How a nanobody changes its grip on a strand, a helix and a proline-rich loop

The surface covered by the binder is a mostly greasy patch made of one exposed strand, the helix beside it and the proline-rich loop that follows the strand, with a positively charged arginine near one end. It belongs to an NAD-dependent epimerase/dehydratase family protein from Sphingobacteriaceae, and the sequence used here may be only one domain of it. The binder is a nanobody, a single antibody domain. Every structure and every binding outcome below is computed, and none has been measured.

Target sequence: MMKQTYAILGGTGHIGSVLSDLLLKANMQVTTIGQNADKQKQWIAKGAHYEIADILDSEKLHSIFRKADRIFILNPPADP
Starting nanobody sequence: EVQLLESGGGLVQPGGSLRLSCAASGRTSSIYSVGWFRQAPGKGREFVATILLGTGFTYYGDSVKGRFTISRDNSKNTAYLQMNSLRAEDTAVYYCAASTSRLLEILYPDGYNYWGQGTQVTVSS

Residues are numbered sequentially along each chain, not by an antibody scheme. On the target, the strand runs from R70 to L74, the helix contributes S58, L61, H62, F65 and R66, and the loop runs from N75 to P80. In the starting nanobody, CDR3 lies along the strand, pairing backbone to backbone with target I71, I73 and N75 through I106, L104 and R102. E105 forms a salt bridge with target R70. From CDR2, F57 fills a greasy pocket between helix and strand, and Y59 reaches the helix.

The first mutant carries F57->L/E105->Y/L107->Q. With these changes applied, binding to the target is presumably much reduced, and the parent sequence stays as it was. F57 had rested against target I55, L61, F65 and I73, E105 had held R70 by charge, and L107 had touched I71. The mutant gives no reliable model of the complex, so its new contacts cannot be read. Losing the negative charge opposite R70 is one plausible contributor, but the three changes cannot be separated.

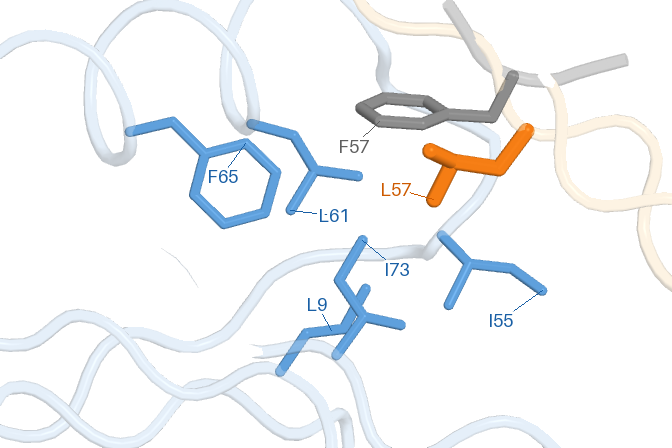
Close-up of F57->L, with the old side chain in gray, the new one in orange and target residues L9, I55, L61, F65 and I73 in blue. In every panel, a dashed line is a polar contact in that particular model; the text follows the consensus of the predictions, so the two can differ.

The next mutant carries L104->F/Y108->W. When the pair is introduced, the predicted complex with the target is tighter, and both changes are carried forward. F104 keeps the backbone pairing with target I73, and W108 still lies against R70, as Y108 did. Nearby, F57 now touches H62, the backbone of T58 hydrogen-bonds to H62, and the side chain of R102 reaches the backbone of N75, while K65 no longer rests on H62. These added contacts may explain the gain, though neither change can be credited alone.

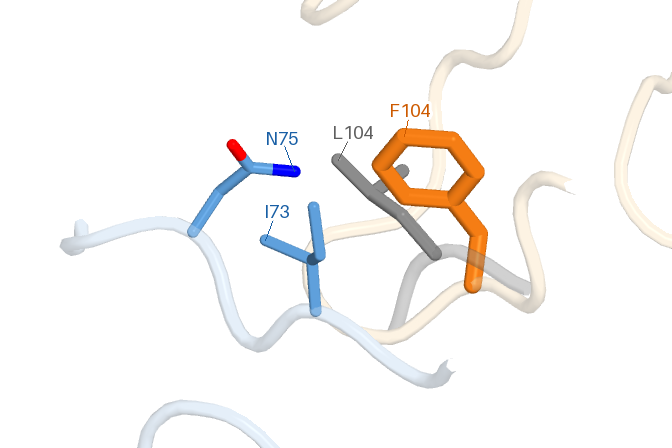
Close-up of L104->F beside target residues I73 and N75.

From this new parent sequence, a mutant tries F104->A/W108->R. Due to these changes, the interaction is predicted to be essentially undisturbed, and the parent sequence is kept. A104 retains the backbone pairing with target I73, which presumably depends little on the side chain. R108 still lies against R70, although both carry positive charge. Y32 gains contact with P76 and P77, while F57 leaves H62 and R102 loses its backbone hydrogen bond to N75 and its contact with P77.

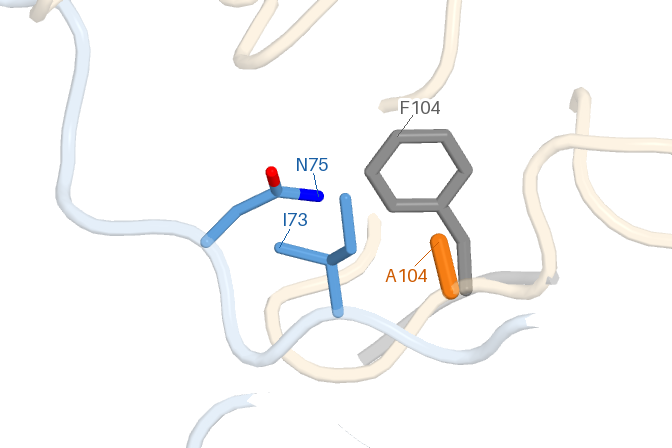
Close-up of F104->A beside target residues I73 and N75.

Another mutant combines Y59->L/F104->Y. With both applied, binding to the target is presumably reduced, so neither is kept. Y59 had lain against target H62, F65 and I71 while its side chain hydrogen-bonded to the backbone of R66. L59 makes only faint contact with the first three and, lacking a hydroxyl, cannot replace that bond, which is a likely part of the loss. Y104 holds the backbone pairing with I73 and even adds side-chain contact there. Elsewhere, S101 and R102 lose backbone hydrogen bonds to N75.

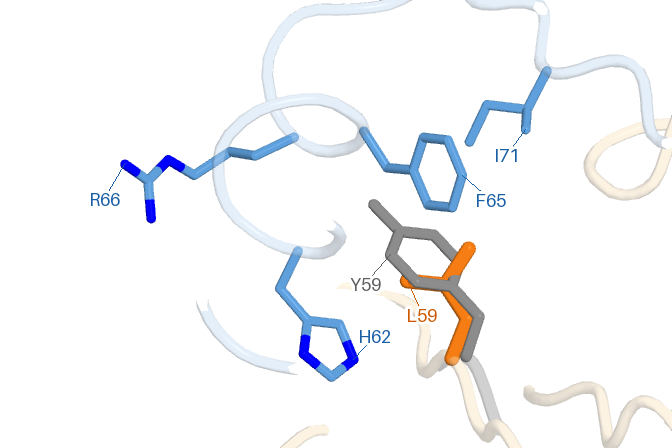
Close-up of Y59->L beside target residues H62, F65, R66 and I71.

The next mutant carries T58->P/Y59->H. When these are introduced, the modelled complex with the target is much weaker, and the parent sequence stands. P58 loses the backbone hydrogen bond that T58 made to target H62. H59 still touches F65 and I71 but gives up H62 and the bond to the backbone of R66. S101 and R102 also lose their backbone hydrogen bonds to N75. The combined loss of polar contacts fits the large drop, without showing which change matters more.

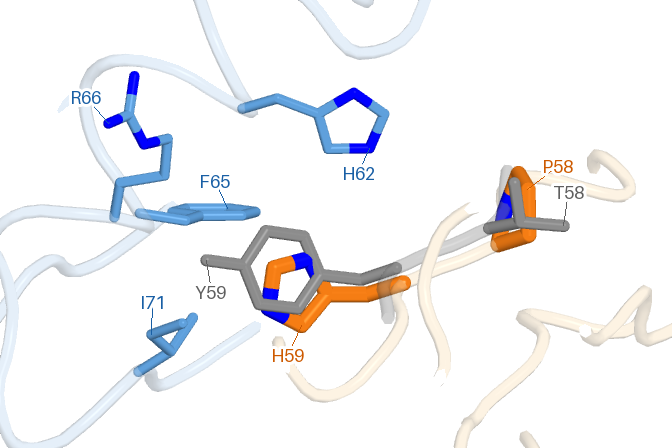
Close-up of Y59->H/T58->P beside target residues H62, F65, R66 and I71.

A mutant with three changes follows, Y32->F/F104->L/W108->R. Due to these, the interaction is predicted to be reinforced, and all three are carried forward, which returns position 104 to its starting leucine. L104 keeps the backbone pairing with target I73, and R108 lies against the like-charged R70. F32 makes less contact with N75 than Y32 did, F57 leaves H62, and R102 loses its hydrogen bonds to N75. The visible contacts therefore do not explain the improvement, and no single change can claim it.

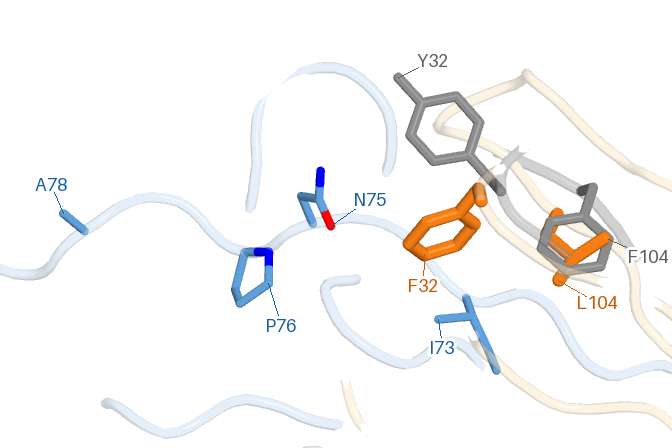
Close-up of F104->L/Y32->F beside target residues I73, N75, P76 and A78.

On this parent sequence, a mutant tests F57->W/Y59->F. With the two applied, binding to the target is presumably reduced, and they are dropped. W57 keeps the contacts with target I55, L61 and F65 and adds I73. F59 still lies against H62, F65 and I71, but without a hydroxyl it loses the hydrogen bond to the backbone of R66, a plausible reason for the decline. A new hydrogen bond between N74 of the binder and D79 of the target does not make up the difference.

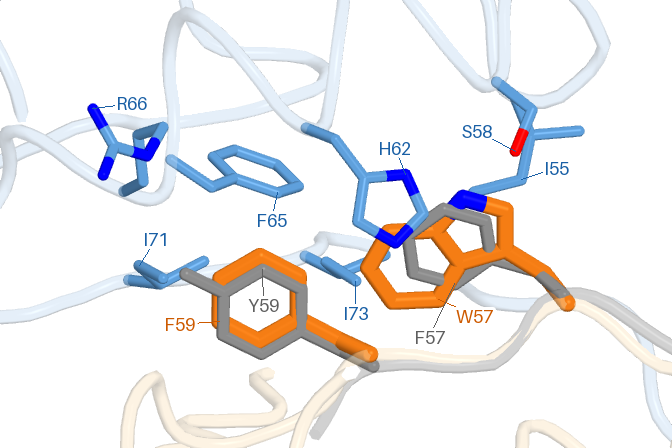
Close-up of F57->W/Y59->F beside target residues I55, S58, H62, F65, R66, I71 and I73.

The following mutant places two glycines side by side, L104->G/E105->G. When they are introduced, the predicted complex with the target is much weaker, and the parent sequence is retained. G104 loses the backbone pairing with target I73, and G105 loses both the salt bridge with R70 and the contact with F72. The neighboring V-shaped set of contacts suffers too, as L103 leaves F72 and L74 and L52 leaves I55. Glycine has no side chain to supply charge or greasy contact, which probably accounts for much of this.

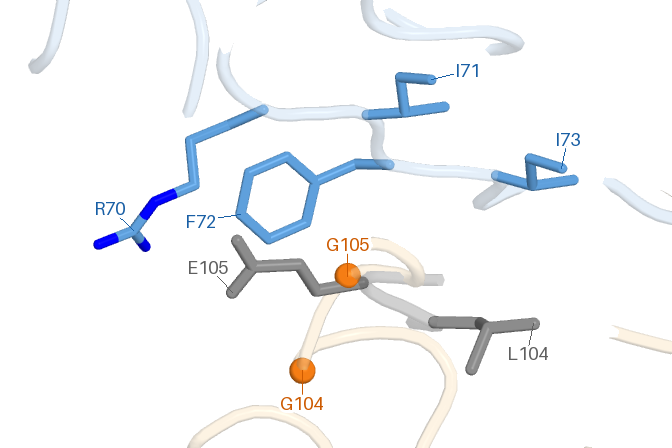
Close-up of E105->G/L104->G beside target residues R70, I71, F72 and I73.

Next comes R102->S/R108->S. Due to these changes, the interaction is computed to be about as strong as before, and the parent sequence remains in place. S102 pairs backbone to backbone with target N75, which R102 was not doing in this parent. S108 loses steady contact with the target, removing both the contact with R70 and the nearby like charge. Those effects may roughly cancel. F57 also regains H62, and E105 touches R70 more closely.

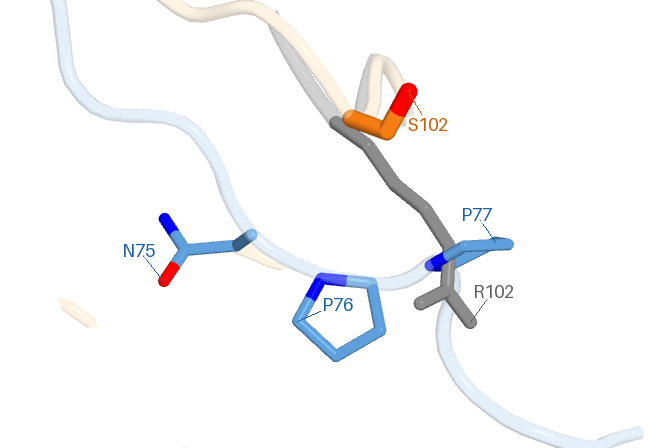
Close-up of R102->S beside target residues N75, P76 and P77.

Another mutant brings in charge with T55->D/L104->K. With both applied, binding to the target is presumably reduced, and neither is kept. D55 still touches target I55, and K104 still pairs with the backbone of I73. F57 even gains H62, and E105 gains contact with R70. The listed contacts do not account for the loss, though placing charged side chains beside greasy isoleucines is a reasonable suspect.

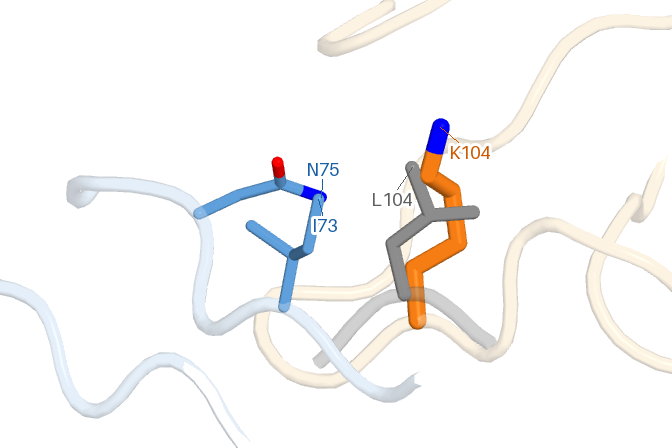
Close-up of L104->K beside target residues I73 and N75.

The next mutant carries L52->Y/Y59->H. When the pair is introduced, the modelled complex with the target is weaker, and the parent sequence is unchanged. L52 had rested on target I55 and I73, whereas Y52 only grazes I73 and N75. H59 keeps F65 and I71 but loses H62 and the hydrogen bond to the backbone of R66. The bulkier, more polar tyrosine may suit the greasy spot under position 52 poorly, but both positions lose contacts.

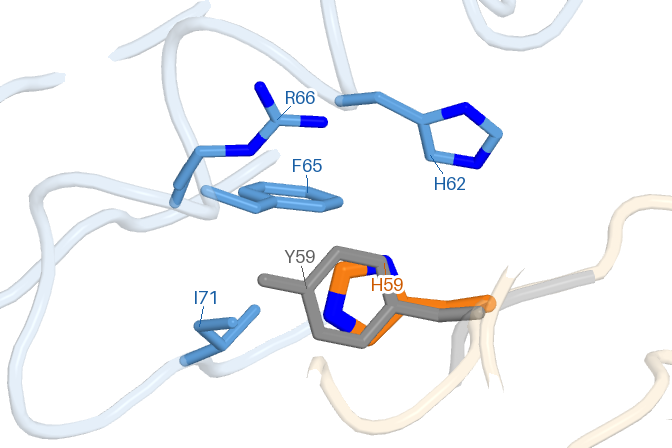
Close-up of Y59->H beside target residues H62, F65, R66 and I71.

A mutant then joins L52->Y/L103->Y/R108->P. Due to these changes, the interaction is predicted to be badly undermined, and none is carried forward. In the parent, L52 touches target I55 and I73, L103 touches F72 and L74, and R108 lies by R70. No trustworthy arrangement emerges for the mutant, so the fate of those contacts is unknown. Two larger side chains at greasy contact points could be hard to accommodate, but the result cannot be divided among the three.

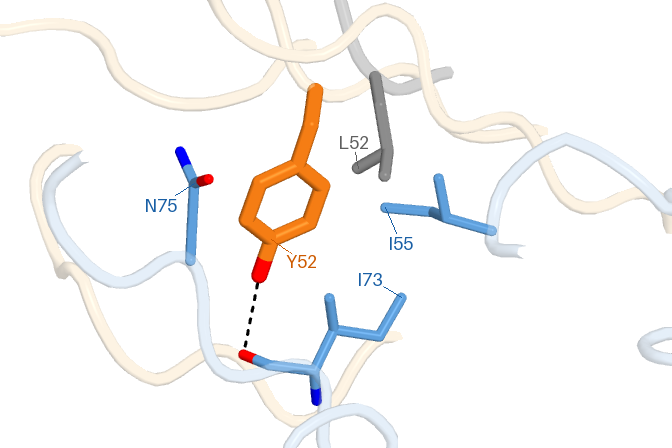
Close-up of L52->Y beside target residues I55, I73 and N75.

The next mutant makes two conservative swaps, V34->I/L103->V. With them applied, binding to the target is presumably enhanced, and both are carried forward. Residue 34 has no steady contact with the target before or after, so any effect it has would be indirect. V103 is smaller than leucine but stays greasy and still covers target F72 and L74. Elsewhere, N74 gains a hydrogen bond to D79, and L104 now touches I73. Which change brings the benefit remains open.

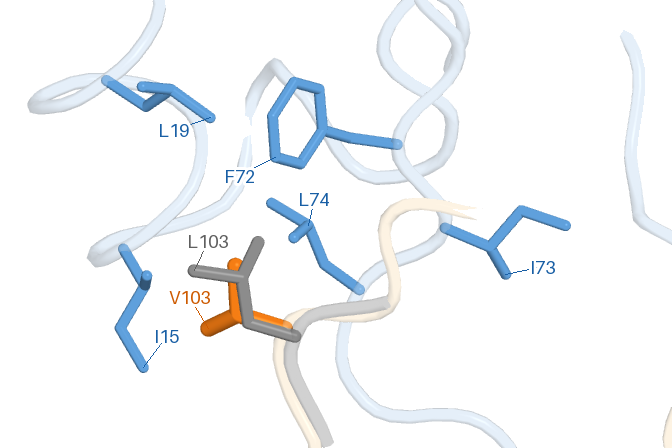
Close-up of L103->V beside target residues I15, L19, F72, I73 and L74.

From the updated parent sequence, a mutant takes G54->I/F57->Y/Y59->R. When these are introduced, the predicted complex with the target is much weaker, and the parent sequence is kept. I54 gains contact with target I55 and P80. Y57, however, keeps only H62 and F65, losing I55, L61 and I73. R59 hydrogen-bonds to the backbone of F65 and A68 but gives up its predecessor's contacts with H62, F65 and I71 and its bond to R66. The new polar contacts probably do not repay the lost greasy ones.

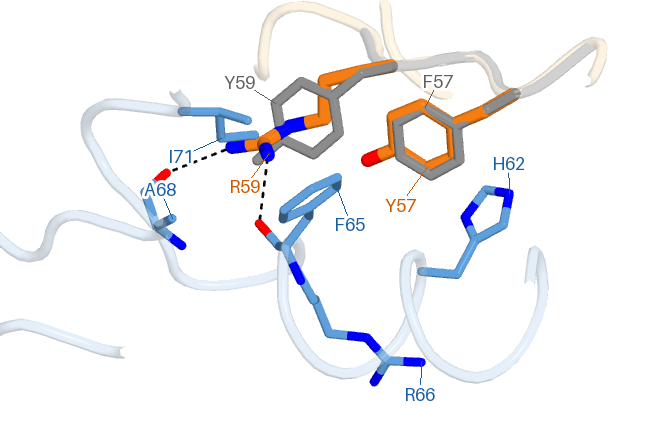
Close-up of F57->Y/Y59->R, with the old binder laid onto the new pose, beside target residues H62, F65, R66, A68 and I71.

Another mutant carries F32->Y/V103->L/L104->V. Due to these changes, the interaction is predicted to be undermined, so all three are set aside. F32 had rested on target P76 and A78, while Y32 turns to N75. L103 covers L19 as well as F72 and L74, so that position gains contact. V104 retains the backbone pairing with I73 but, being shorter than leucine, no longer touches I73 and P76 with its side chain, a plausible part of the loss. The hydrogen bond from N74 to D79 also disappears.

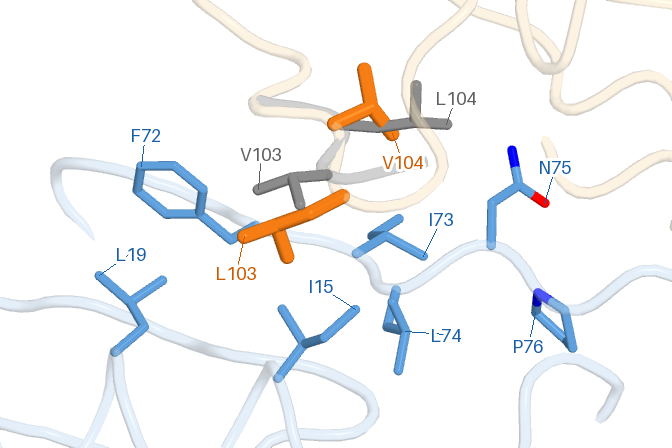
Close-up of V103->L/L104->V beside target residues I15, L19, F72, I73, L74, N75 and P76.

The next mutant tries R102->G/L104->I. With both applied, binding to the target is presumably reduced, and the parent sequence holds. G102 keeps the backbone pairing with target N75, and I104 keeps that with I73. The side chain of I104 still touches P76 but not I73. Isoleucine is as greasy as leucine but differently shaped, so a poorer fit may contribute. The loss of the arginine side chain cannot be excluded.

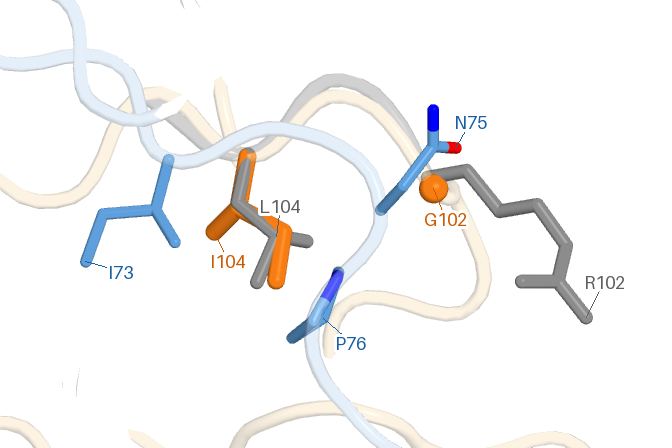
Close-up of L104->I/R102->G beside target residues I73, N75 and P76.

Another mutant combines L53->A/I106->Y. When the two are introduced, the modelled complex with the target is much weaker, and neither is kept. L53 had only slight contact with target D79 and P80. I106 had paired with the backbone of I71 while its side chain covered I71 and I73. The complex cannot be modelled with confidence, so the new contacts are unknown. Tyrosine is much larger than isoleucine and may not fit this central spot, though the alanine may also contribute.

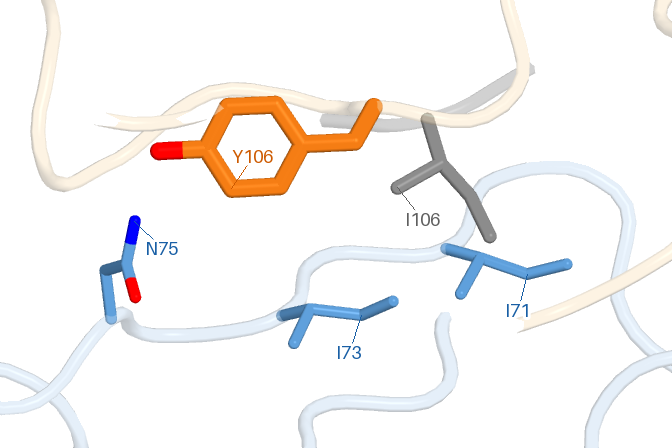
Close-up of I106->Y beside target residues I71, I73 and N75.

A further mutant carries R102->E/L104->I. Due to these changes, the interaction is predicted to be undermined, and the parent sequence stays. E102 and I104 both preserve their backbone pairings, with target N75 and I73. I104 loses side-chain contact with I73 and P76, which plausibly weakens the greasy contact here. The hydrogen bond from N74 to D79 is also lost, while E105 gains contact with R70. The reversed charge at position 102 may matter too.

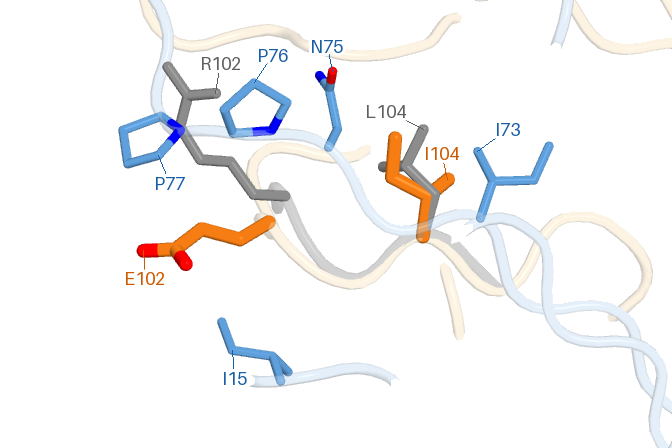
Close-up of L104->I/R102->E beside target residues I15, I73, N75, P76 and P77.

The best design overall is therefore the parent sequence that has stood since V34->I/L103->V. It differs from the starting nanobody by Y32->F, V34->I, L103->V and Y108->R, and its predicted binding is far better. The model of its interface is confident, but whether it binds in reality is unknown.

Final nanobody sequence: EVQLLESGGGLVQPGGSLRLSCAASGRTSSIFSIGWFRQAPGKGREFVATILLGTGFTYYGDSVKGRFTISRDNSKNTAYLQMNSLRAEDTAVYYCAASTSRVLEILRPDGYNYWGQGTQVTVSS

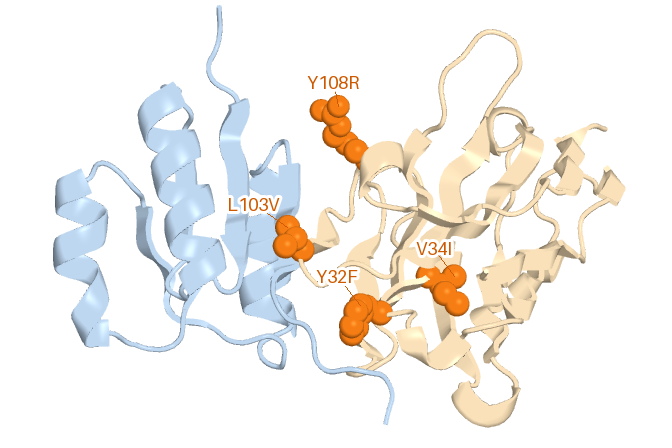
The whole final complex, with the target in pale blue, the binder in pale orange and the side chains that differ from the start shown as orange spheres.

Taken together, the predictions favor a binder that lines CDR3 up along the target's strand and fills the groove beside it with greasy and aromatic side chains. At position 59 they favor tyrosine, which offers both a ring for H62, F65 and I71 and a hydrogen bond to the backbone of R66. Leucine, histidine, phenylalanine and arginine all appear there only in weaker mutants, though always with other changes. Position 57 seems to want phenylalanine, and position 52 leucine, for the pocket around I55 and I73.

In CDR3, isoleucine at 106 and a modest greasy residue at 103 suit the strand, while glutamate at 105 answers the positive charge of R70. Position 104 keeps its backbone pairing with most side chains, yet leucine is the favored choice in the final setting, where valine and isoleucine occur in weaker mutants. Position 108 is more tolerant, since tryptophan and arginine both appear in improved designs, and serine in one that holds level. The arginine there should not be read as a favorable charge contact, because it sits near R70. Phenylalanine at 32 suits the loop's P76 and A78, but its separate contribution is untested.

The predictions advise against glycines at 104 and 105, against proline at 58, and against tyrosine at 52 or 106. Because every mutant combines changes, these are leanings to test one at a time, not settled rules.